# A nanobody against 7,8-dihydroneopterin aldolase

The target is 7,8-dihydroneopterin aldolase from Pseudomonadota, an enzyme of folate biosynthesis. The site is a mostly helical surface with an adjoining loop, where methionines lie among polar side chains.

Target sequence: MQKSNLTPLKLANAAKSLRHVFVNDLIIDGHIGIYDHEKEKAQKIKISVDLAVEESEHPLQDDINNVLCYEAIVNNIETMVHSGHIHLVETLAENIAQMNLQDARVATVRVRVEKLEAFSNTASVGVEIERSRKL

Starting nanobody sequence: EVQLVESGGGLVQPGGSLTLSCAASGFEEKVPYDAWYRQAPGKKRELVAGIFVIGFTFYADSVKGRFTISRDNAKNSVYLQMNSLRAEDTAVYYCAARGFYSTRSGGKYYWGQGTLVTVSS

Predicted complex (target, then binder):
Amino acid sequence: MQKSNLTPLKLANAAKSLRHVFVNDLIIDGHIGIYDHEKEKAQKIKISVDLAVEESEHPLQDDINNVLCYEAIVNNIETMVHSGHIHLVETLAENIAQMNLQDARVATVRVRVEKLEAFSNTASVGVEIERSRKL
Amino acid sequence: EVQLVESGGGLVQPGGSLTLSCAASGFEEKVPYDAWYRQAPGKKRELVAGIFVIGFTFYADSVKGRFTISRDNAKNSVYLQMNSLRAEDTAVYYCAARGFYSTRSGGKYYWGQGTLVTVSS
Repeated sequence: MQKSNLTPLKLANAAKSLRHVFVNDLIIDGHIGIYDHEKEKAQKIKISVDLAVEESEHPLQDDINNVLCYEAIVNNIETMVHSGHIHLVETLAENIAQMNLQDARVATVRVRVEKLEAFSNTASVGVEIERSRKL
Repeated sequence: EVQLVESGGGLVQPGGSLTLSCAASGFEEKVPYDAWYRQAPGKKRELVAGIFVIGFTFYADSVKGRFTISRDNAKNSVYLQMNSLRAEDTAVYYCAARGFYSTRSGGKYYWGQGTLVTVSS
């Protein structure tokens, strides 16, 4: 599947440069759904996150402290899924979006959450949302 | 040694309030995630509230609007303000912390010993 035609994230401010930061196709086993059989058995969930991130006005200087940490993003998503708290893909997507917007450098986030095992005749079903920082 | 120590549990009347505290020590770096869980007799341990080091919080539906989780990074402490307590809130409350996957902790959960909250007339 070619991803070259992804819908661009909306730019928030022409006076600031934005960088696209992403996590594609993170696959996690999680308990998602409201039915008893879904609560008792983990299923494969695929999560993608796209961030529009404000660039520093200073050169990066090859310094990890000046860039958004991908490991933290992945770790936080895994923690949220494995908390046992969230049963709807819509709720999971919203929580992931709001969590990433806590970083002031993140202007916009798009989250896609897919259930890979919901129907035998589909590759996936799920939701995709986009949220922006309120000015 | 990593240690999480809870305090603030006790007996309280329905409608009352309590504040739980969790002091963390022994972590090599700031932990990315802290949470409160609870376990009533004969039930599974359940998440009550979580807070990420970046400030994001979330709550179980049963406590939303009544409980508030917060964190004091200078003291390495996490708090749970519990208001409008109900009999159903009676449980042992556990503080939990999870490290980053790439650290010595390996994304492992650490648990306190628990503090009892009893909501009874």

Every structure described here, and every gain, loss or absence of effect, is a computational estimate rather than a measurement. Residues are numbered sequentially along each chain, not by an antibody convention. Each variant is made from the best design so far, the incumbent, and compared with it.

In the starting model, the binder's CDR2 lays F52, I54 and F56 across target helices around M99, while its F58 meets target S83 and H85. From CDR3, R98 hydrogen-bonds to target T79 and the backbone of target N75.

## CDR3 and the aromatic rings of CDR2

Binding-wise, the G107W variant is predicted to be impaired. Binder G107, in CDR3, has no steady contact with the target, and with tryptophan there the complex cannot be modelled reliably. Replacing glycine adds bulk and restricts the backbone, but no contacts are available to explain this result.

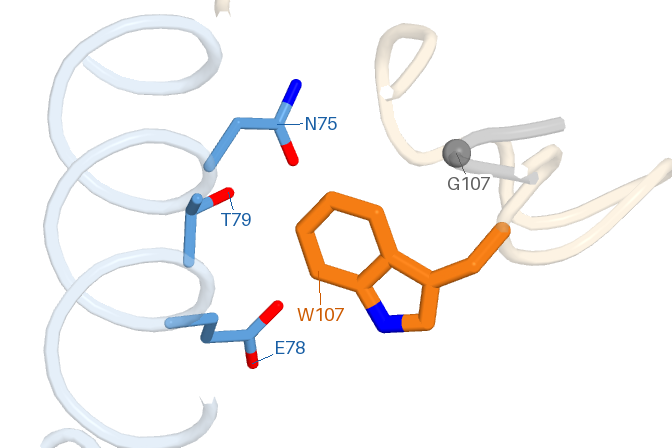
G107W near target N75, E78 and T79, with the old side chain in gray, the new one in orange and target residues in blue. Each close-up shows one of several predicted models, with close polar atoms joined by dashes; the text follows the consensus of the predictions, so the two can differ.

Relative to the incumbent, F52I makes the nanobody a poorer predicted binder. The ring of binder F52 rests against target N76, T79 and M99, whereas the variant has no dependable pose. Isoleucine is also hydrophobic, but it is smaller and branches near the backbone, so it may be unable to span that surface.

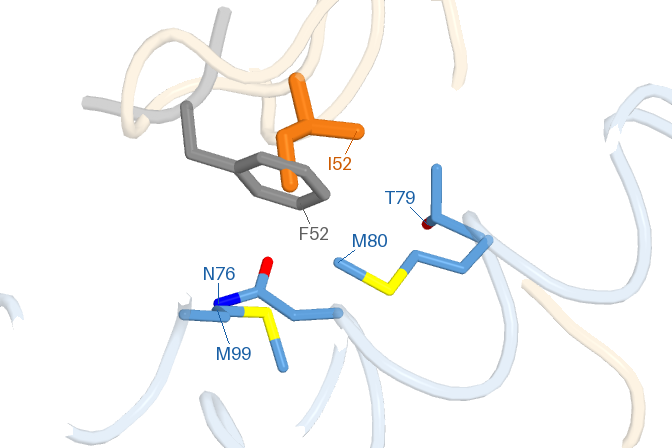
F52I beside target N76, T79, M80 and M99.

For predicted binding, F52V/F56V/G99S is harmful. It removes both the F52 ring and that of binder F56, which covers target M80, N95, Q98, M99 and Q102; G99 in CDR3 only grazes target N75. The variant's placement is uncertain. Loss of aromatic surface is a plausible cause, although the replacements cannot be judged separately.

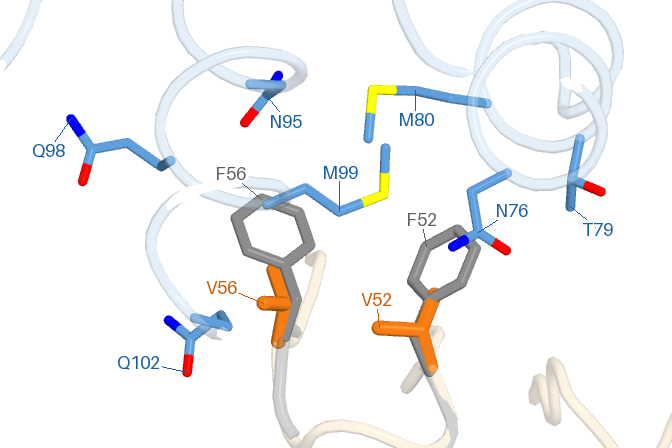
F56V and F52V, laid onto the earlier design's pose, with target N76, T79, M80, N95, Q98, M99 and Q102.

The G55V/F56S variant also shows impaired binding in the prediction. Binder G55 lightly touches target Q102, next to the broad footprint of binder F56, and again no trustworthy pose emerges after the change. Serine offers little of a ring's nonpolar surface, and valine may strain the CDR2 loop. The starting design remains the incumbent.

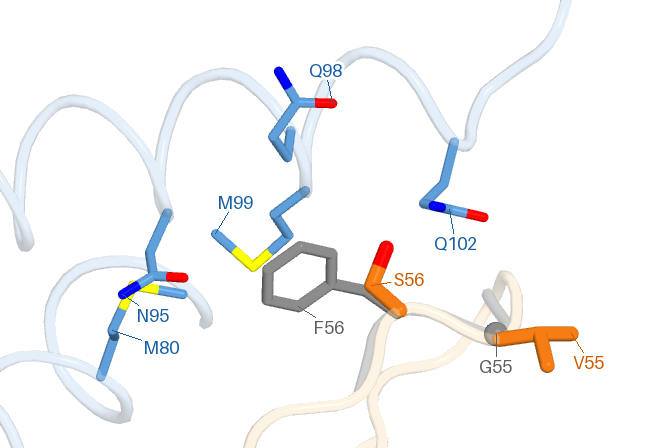
F56S and G55V, laid onto the earlier design's pose, with target M80, N95, Q98, M99 and Q102.

## The polar surface around target N75

P32Q/V53N makes the nanobody a better predicted binder than the incumbent. In CDR1, P32 only brushes target N75 and N76. Q32 lies against target N75, hydrogen-bonds to its backbone, and also bonds to target N76 and T79. Elsewhere, binder F52 gains contact with target M80, and the backbone of binder F100 bonds to target N75.

The glutamine amide can both donate and accept hydrogen bonds, which suits this polar surface as proline's side chain cannot. Binder position 53 makes no steady contact before or after, so Q32 is the likelier contributor, though an indirect effect of N53 is possible. Both replacements are carried forward.

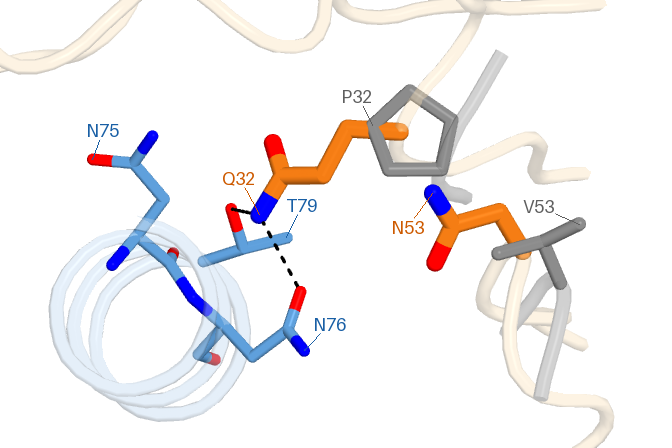
P32Q and V53N with target N75, N76 and T79.

For binding to the target, S102G/G106E is computed to be harmful. In CDR3, the light touch of S102 on target N75 disappears, and position 106 stays out of contact. Binder Q32 also loses its bond to target T79, and binder F52 its contact with target M80. Changing where the loop has glycines may alter its shape enough to disturb these neighbours.

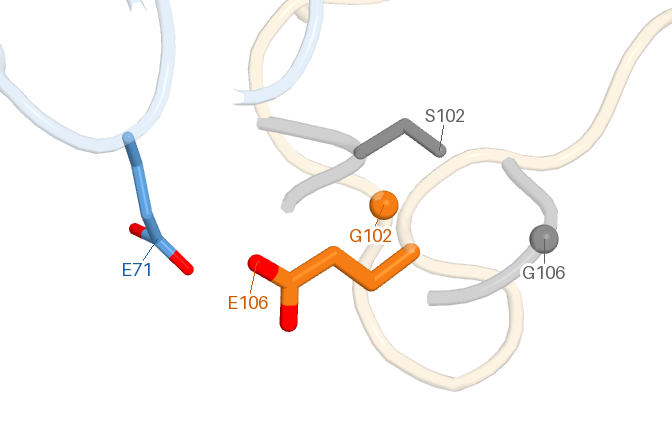
S102G and G106E with target E71, the old binder laid onto the new pose.

## The edge near target H85

In modelled binding, the F58L variant is improved. Binder F58 lies against target S83 and H85, whereas the smaller leucine only skims target M80, S83 and N95. Over in CDR3, T103 gains a hydrogen bond to target E78. The lighter local contacts do not explain the gain; perhaps leucine lets the rest of the binder settle more favorably. L58 joins the incumbent.

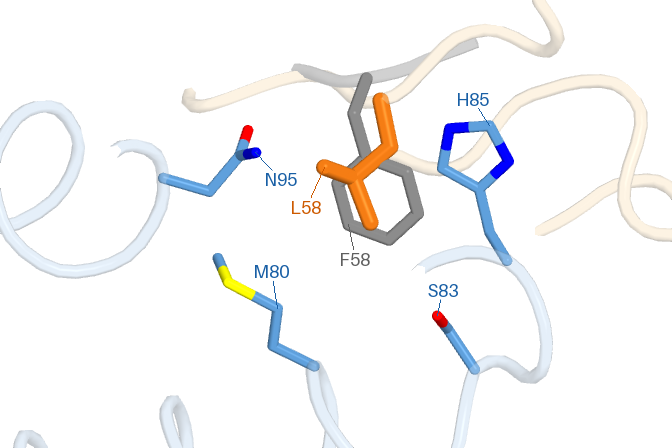
F58L among target M80, S83, H85 and N95.

## The helical face and the flanking CDR3 loop

Relative to the incumbent, F52I/Y101D/Y109D gives a far poorer predicted binder. Binder I52 still meets target N76 and T79 but no longer reaches target M80 and M99. In CDR3, Y101 rests on target E71 and Y109 grazes target T79, H82 and S83, while neither aspartate holds a contact. Hydrogen bonds from binder Q32 and F100 to target N75 also go, as does the packing of binder R98 against target T79. Any of the replacements could contribute.

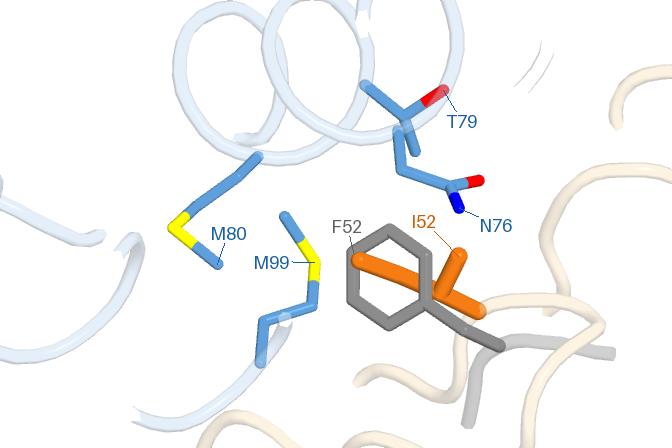
The F52I replacement of this variant, with target N76, T79, M80 and M99.

For predicted binding, S105R is essentially inconsequential. Neither serine nor arginine at this CDR3 position engages the target steadily, so the added charge has no evident partner. The bond from binder T103 to target E78 is lost at little apparent cost. The incumbent stays, with S105.

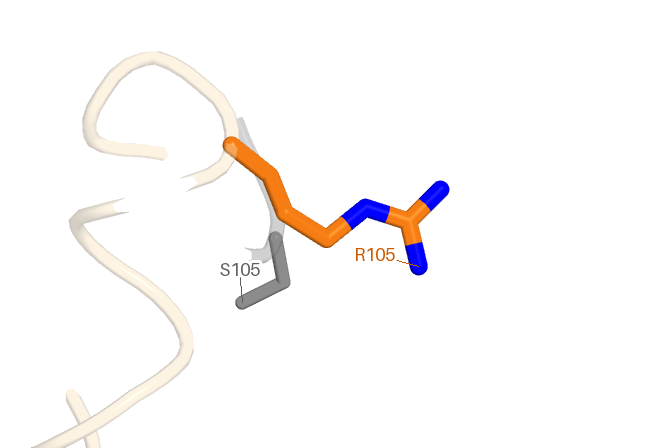
S105R, with no target residue close enough to be drawn.

With F52I alone on the present incumbent, predicted binding is severely impaired. Where binder F52 spans target N76, T79, M80 and M99, isoleucine keeps only N76. Binder Q32 and F100 again lose their bonds to target N75, and binder R98 no longer presses on target T79. This replacement is thus sufficient for a large loss, and the ring probably helps position the polar contacts around it.

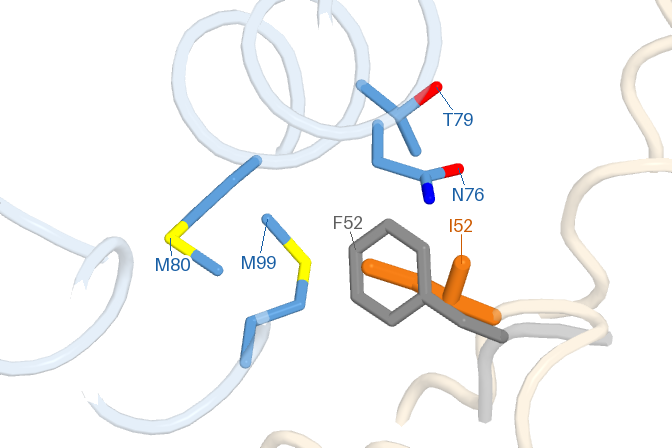
F52I as a single replacement, with target N76, T79, M80 and M99.

F52W/R98N/R104D makes the nanobody a far poorer binder in the model. Tryptophan keeps the partners of binder F52, so the visible losses lie in CDR3. Binder R98 forms a salt bridge with target E78 and both bonds to and lies against target T79, which the shorter N98 scarcely reaches. Binder R104 pairs with target E71, whereas D104 carries the same charge as that glutamate and makes no steady contact.

Hydrogen bonds from binder F100 and T103 vanish too, although binder L58 gains contact with target H85. Losing the arginines is a reasonable explanation, but the effect of tryptophan alone remains unknown.

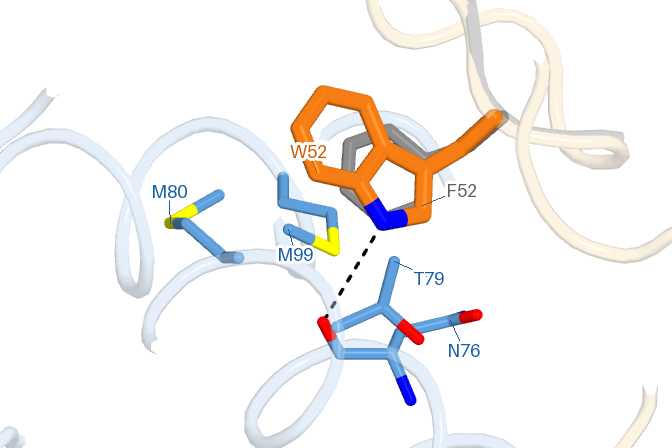
F52W against target N76, T79, M80 and M99.

For binding to the target, S105R/G107W/Y109D is predicted to be beneficial. Binder W107 rests against target H82, where glycine offered no contact, and binder R98 gains both packing and a hydrogen bond with that histidine. Binder R105 has no steady partner, and D109 gives up the light contacts of the tyrosine. Binder Q32 closes on target T79, while binder F100 leaves target A72 and, like binder T103, loses its bond to target N75.

A broad indole is a good partner for a histidine ring, which makes W107 an attractive explanation. Yet G107W alone is unfavorable in the starting design, so any benefit seems to depend on the accompanying or earlier replacements. All three are carried forward.

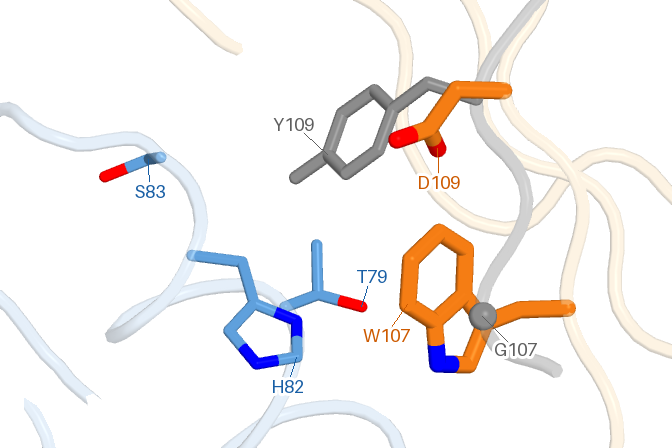
G107W and Y109D with target T79, H82 and S83.

On this new incumbent, the F52I variant is again greatly impaired in predicted binding. Isoleucine retains target N76 and loses target T79, M80 and M99. Binder Q32 and R98 both lose their hydrogen bonds to target T79, and a new contact between binder W107 and target N75 does not compensate. The altered CDR3 apparently leaves the need for the ring intact.

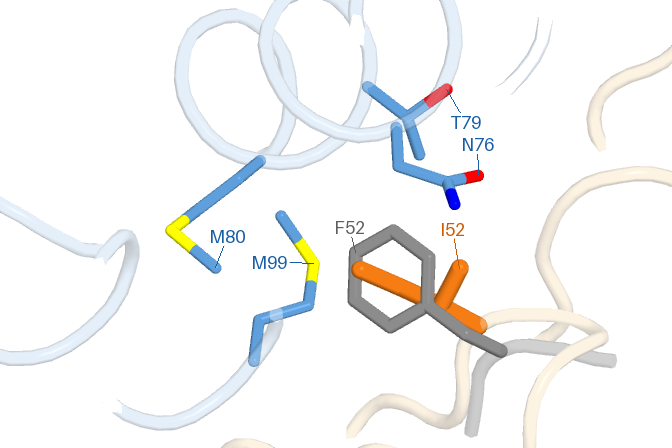
F52I with target N76, T79, M80 and M99.

Relative to the incumbent, S102T yields a roughly equivalent predicted binder. By this stage binder S102 has no steady contact with the target, and threonine gains none. Keeping the hydroxyl and adding a methyl group seems to matter little here, and serine is retained.

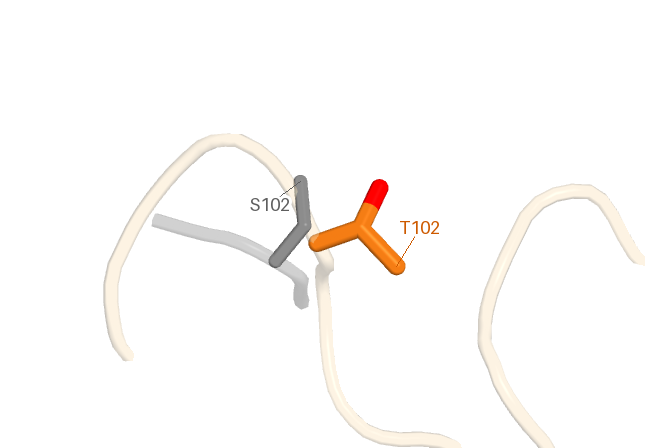
S102T, with no target residue near enough to be shown.

## Across the site, from target A72 to H85

For computed binding, I54G/F100L is very harmful. Binder I54 lies against target M99, while glycine merely grazes target Q102. In CDR3, F100 rests on target N75, but leucine meets target C69 and A72 instead. Binder Q32 loses its bonds to target N76 and T79, as binder L47 and A60 gain contacts around target H85. The pattern suggests a shift of the binder that weakens the CDR1 contacts, though neither replacement is isolated.

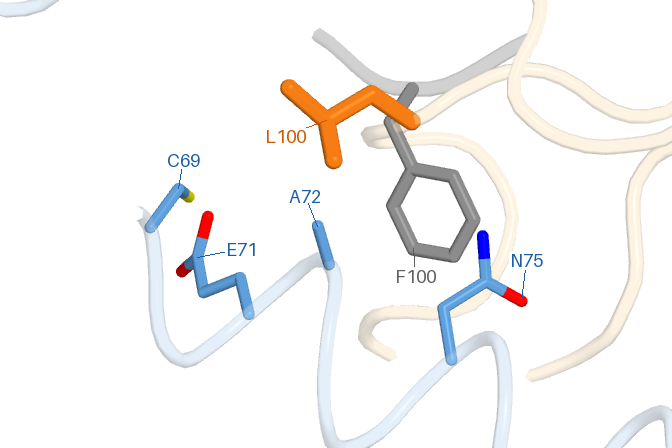
F100L with target C69, E71, A72 and N75, the old binder laid onto the new pose.

Binding-wise, the L58T/Y59N/R105Y variant is expected to be impaired. Binder L58 skims target M80, S83 and N95, and the backbone of binder Y59 hydrogen-bonds to target H85; T58 and N59 only brush that histidine. Binder position 105 remains out of contact. Binder Q32 and R98 lose packing against target T79 and H82, respectively, while binder F100 gains target E71. Since asparagine could make the same backbone bond as tyrosine, its loss suggests that this end of CDR2 sits differently.

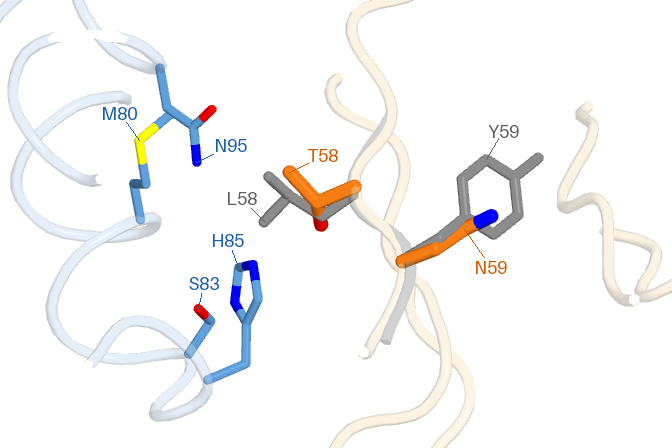
L58T and Y59N with target M80, S83, H85 and N95.

Compared with the incumbent, I54H/R98S produces a far poorer predicted binder. Histidine preserves the contact of binder I54 with target M99. Serine, however, keeps none of the hydrogen bonds or packing that binder R98 makes with target T79 and H82. Binder Q32 also loses its bond to target N76 and its packing on target T79, though binder Y33 gains target S83. The missing arginine is the likelier cause, but a more polar residue against methionine may contribute.

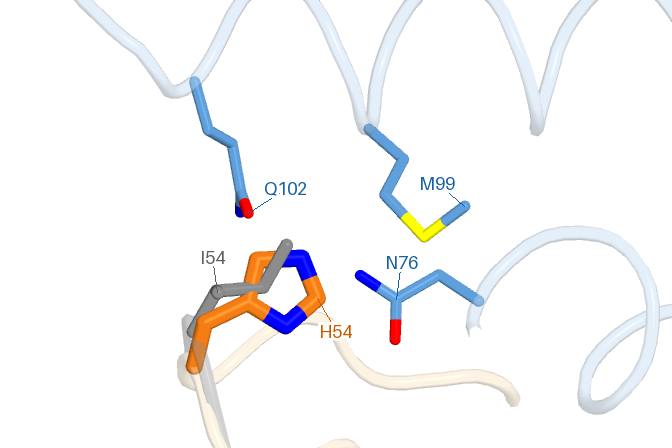
I54H with target N76, M99 and Q102.

## The complete interface

The best design overall is the starting nanobody with P32Q/V53N/F58L/S105R/G107W/Y109D. It is predicted to bind far better than the start, and its interface is modelled with moderate confidence.

Final nanobody sequence: EVQLVESGGGLVQPGGSLTLSCAASGFEEKVQYDAWYRQAPGKKRELVAGIFNIGFTLYADSVKGRFTISRDNAKNSVYLQMNSLRAEDTAVYYCAARGFYSTRRGWKDYWGQGTLVTVSS

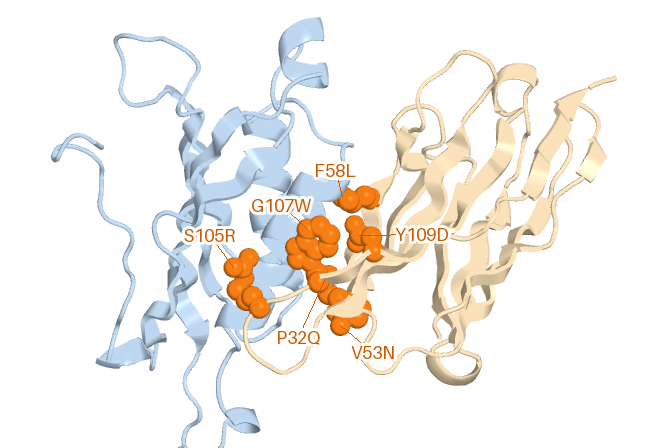
The whole final complex, with the target in pale blue, the binder in pale orange and side chains that differ from the start as orange spheres.

The predictions favor a hydrophobic CDR2 over target M80 and M99. Phenylalanine at binder position 52 has the firmest support, while the case for an aromatic F56 and a nonpolar I54 rests on contacts and combined replacements. At binder position 58, leucine is preferred to phenylalanine.

Beside this core, they favor long hydrogen-bonding side chains: binder Q32 for target N75, N76 and T79, and binder R98 for target T79 and H82. Binder W107 adds a ring against that histidine, although it is favored only in combination. At the margins of the final model, binder L47 and Y59 meet target H85, binder Y37 bonds to the backbone of target S83, and binder K44 pairs with target E40.

The predictions argue most clearly against isoleucine at binder position 52. Variants that shorten binder I54, F56 or R98 also fare poorly, while lone replacements that reach no target residue, such as S102T and S105R, offer no predicted gain.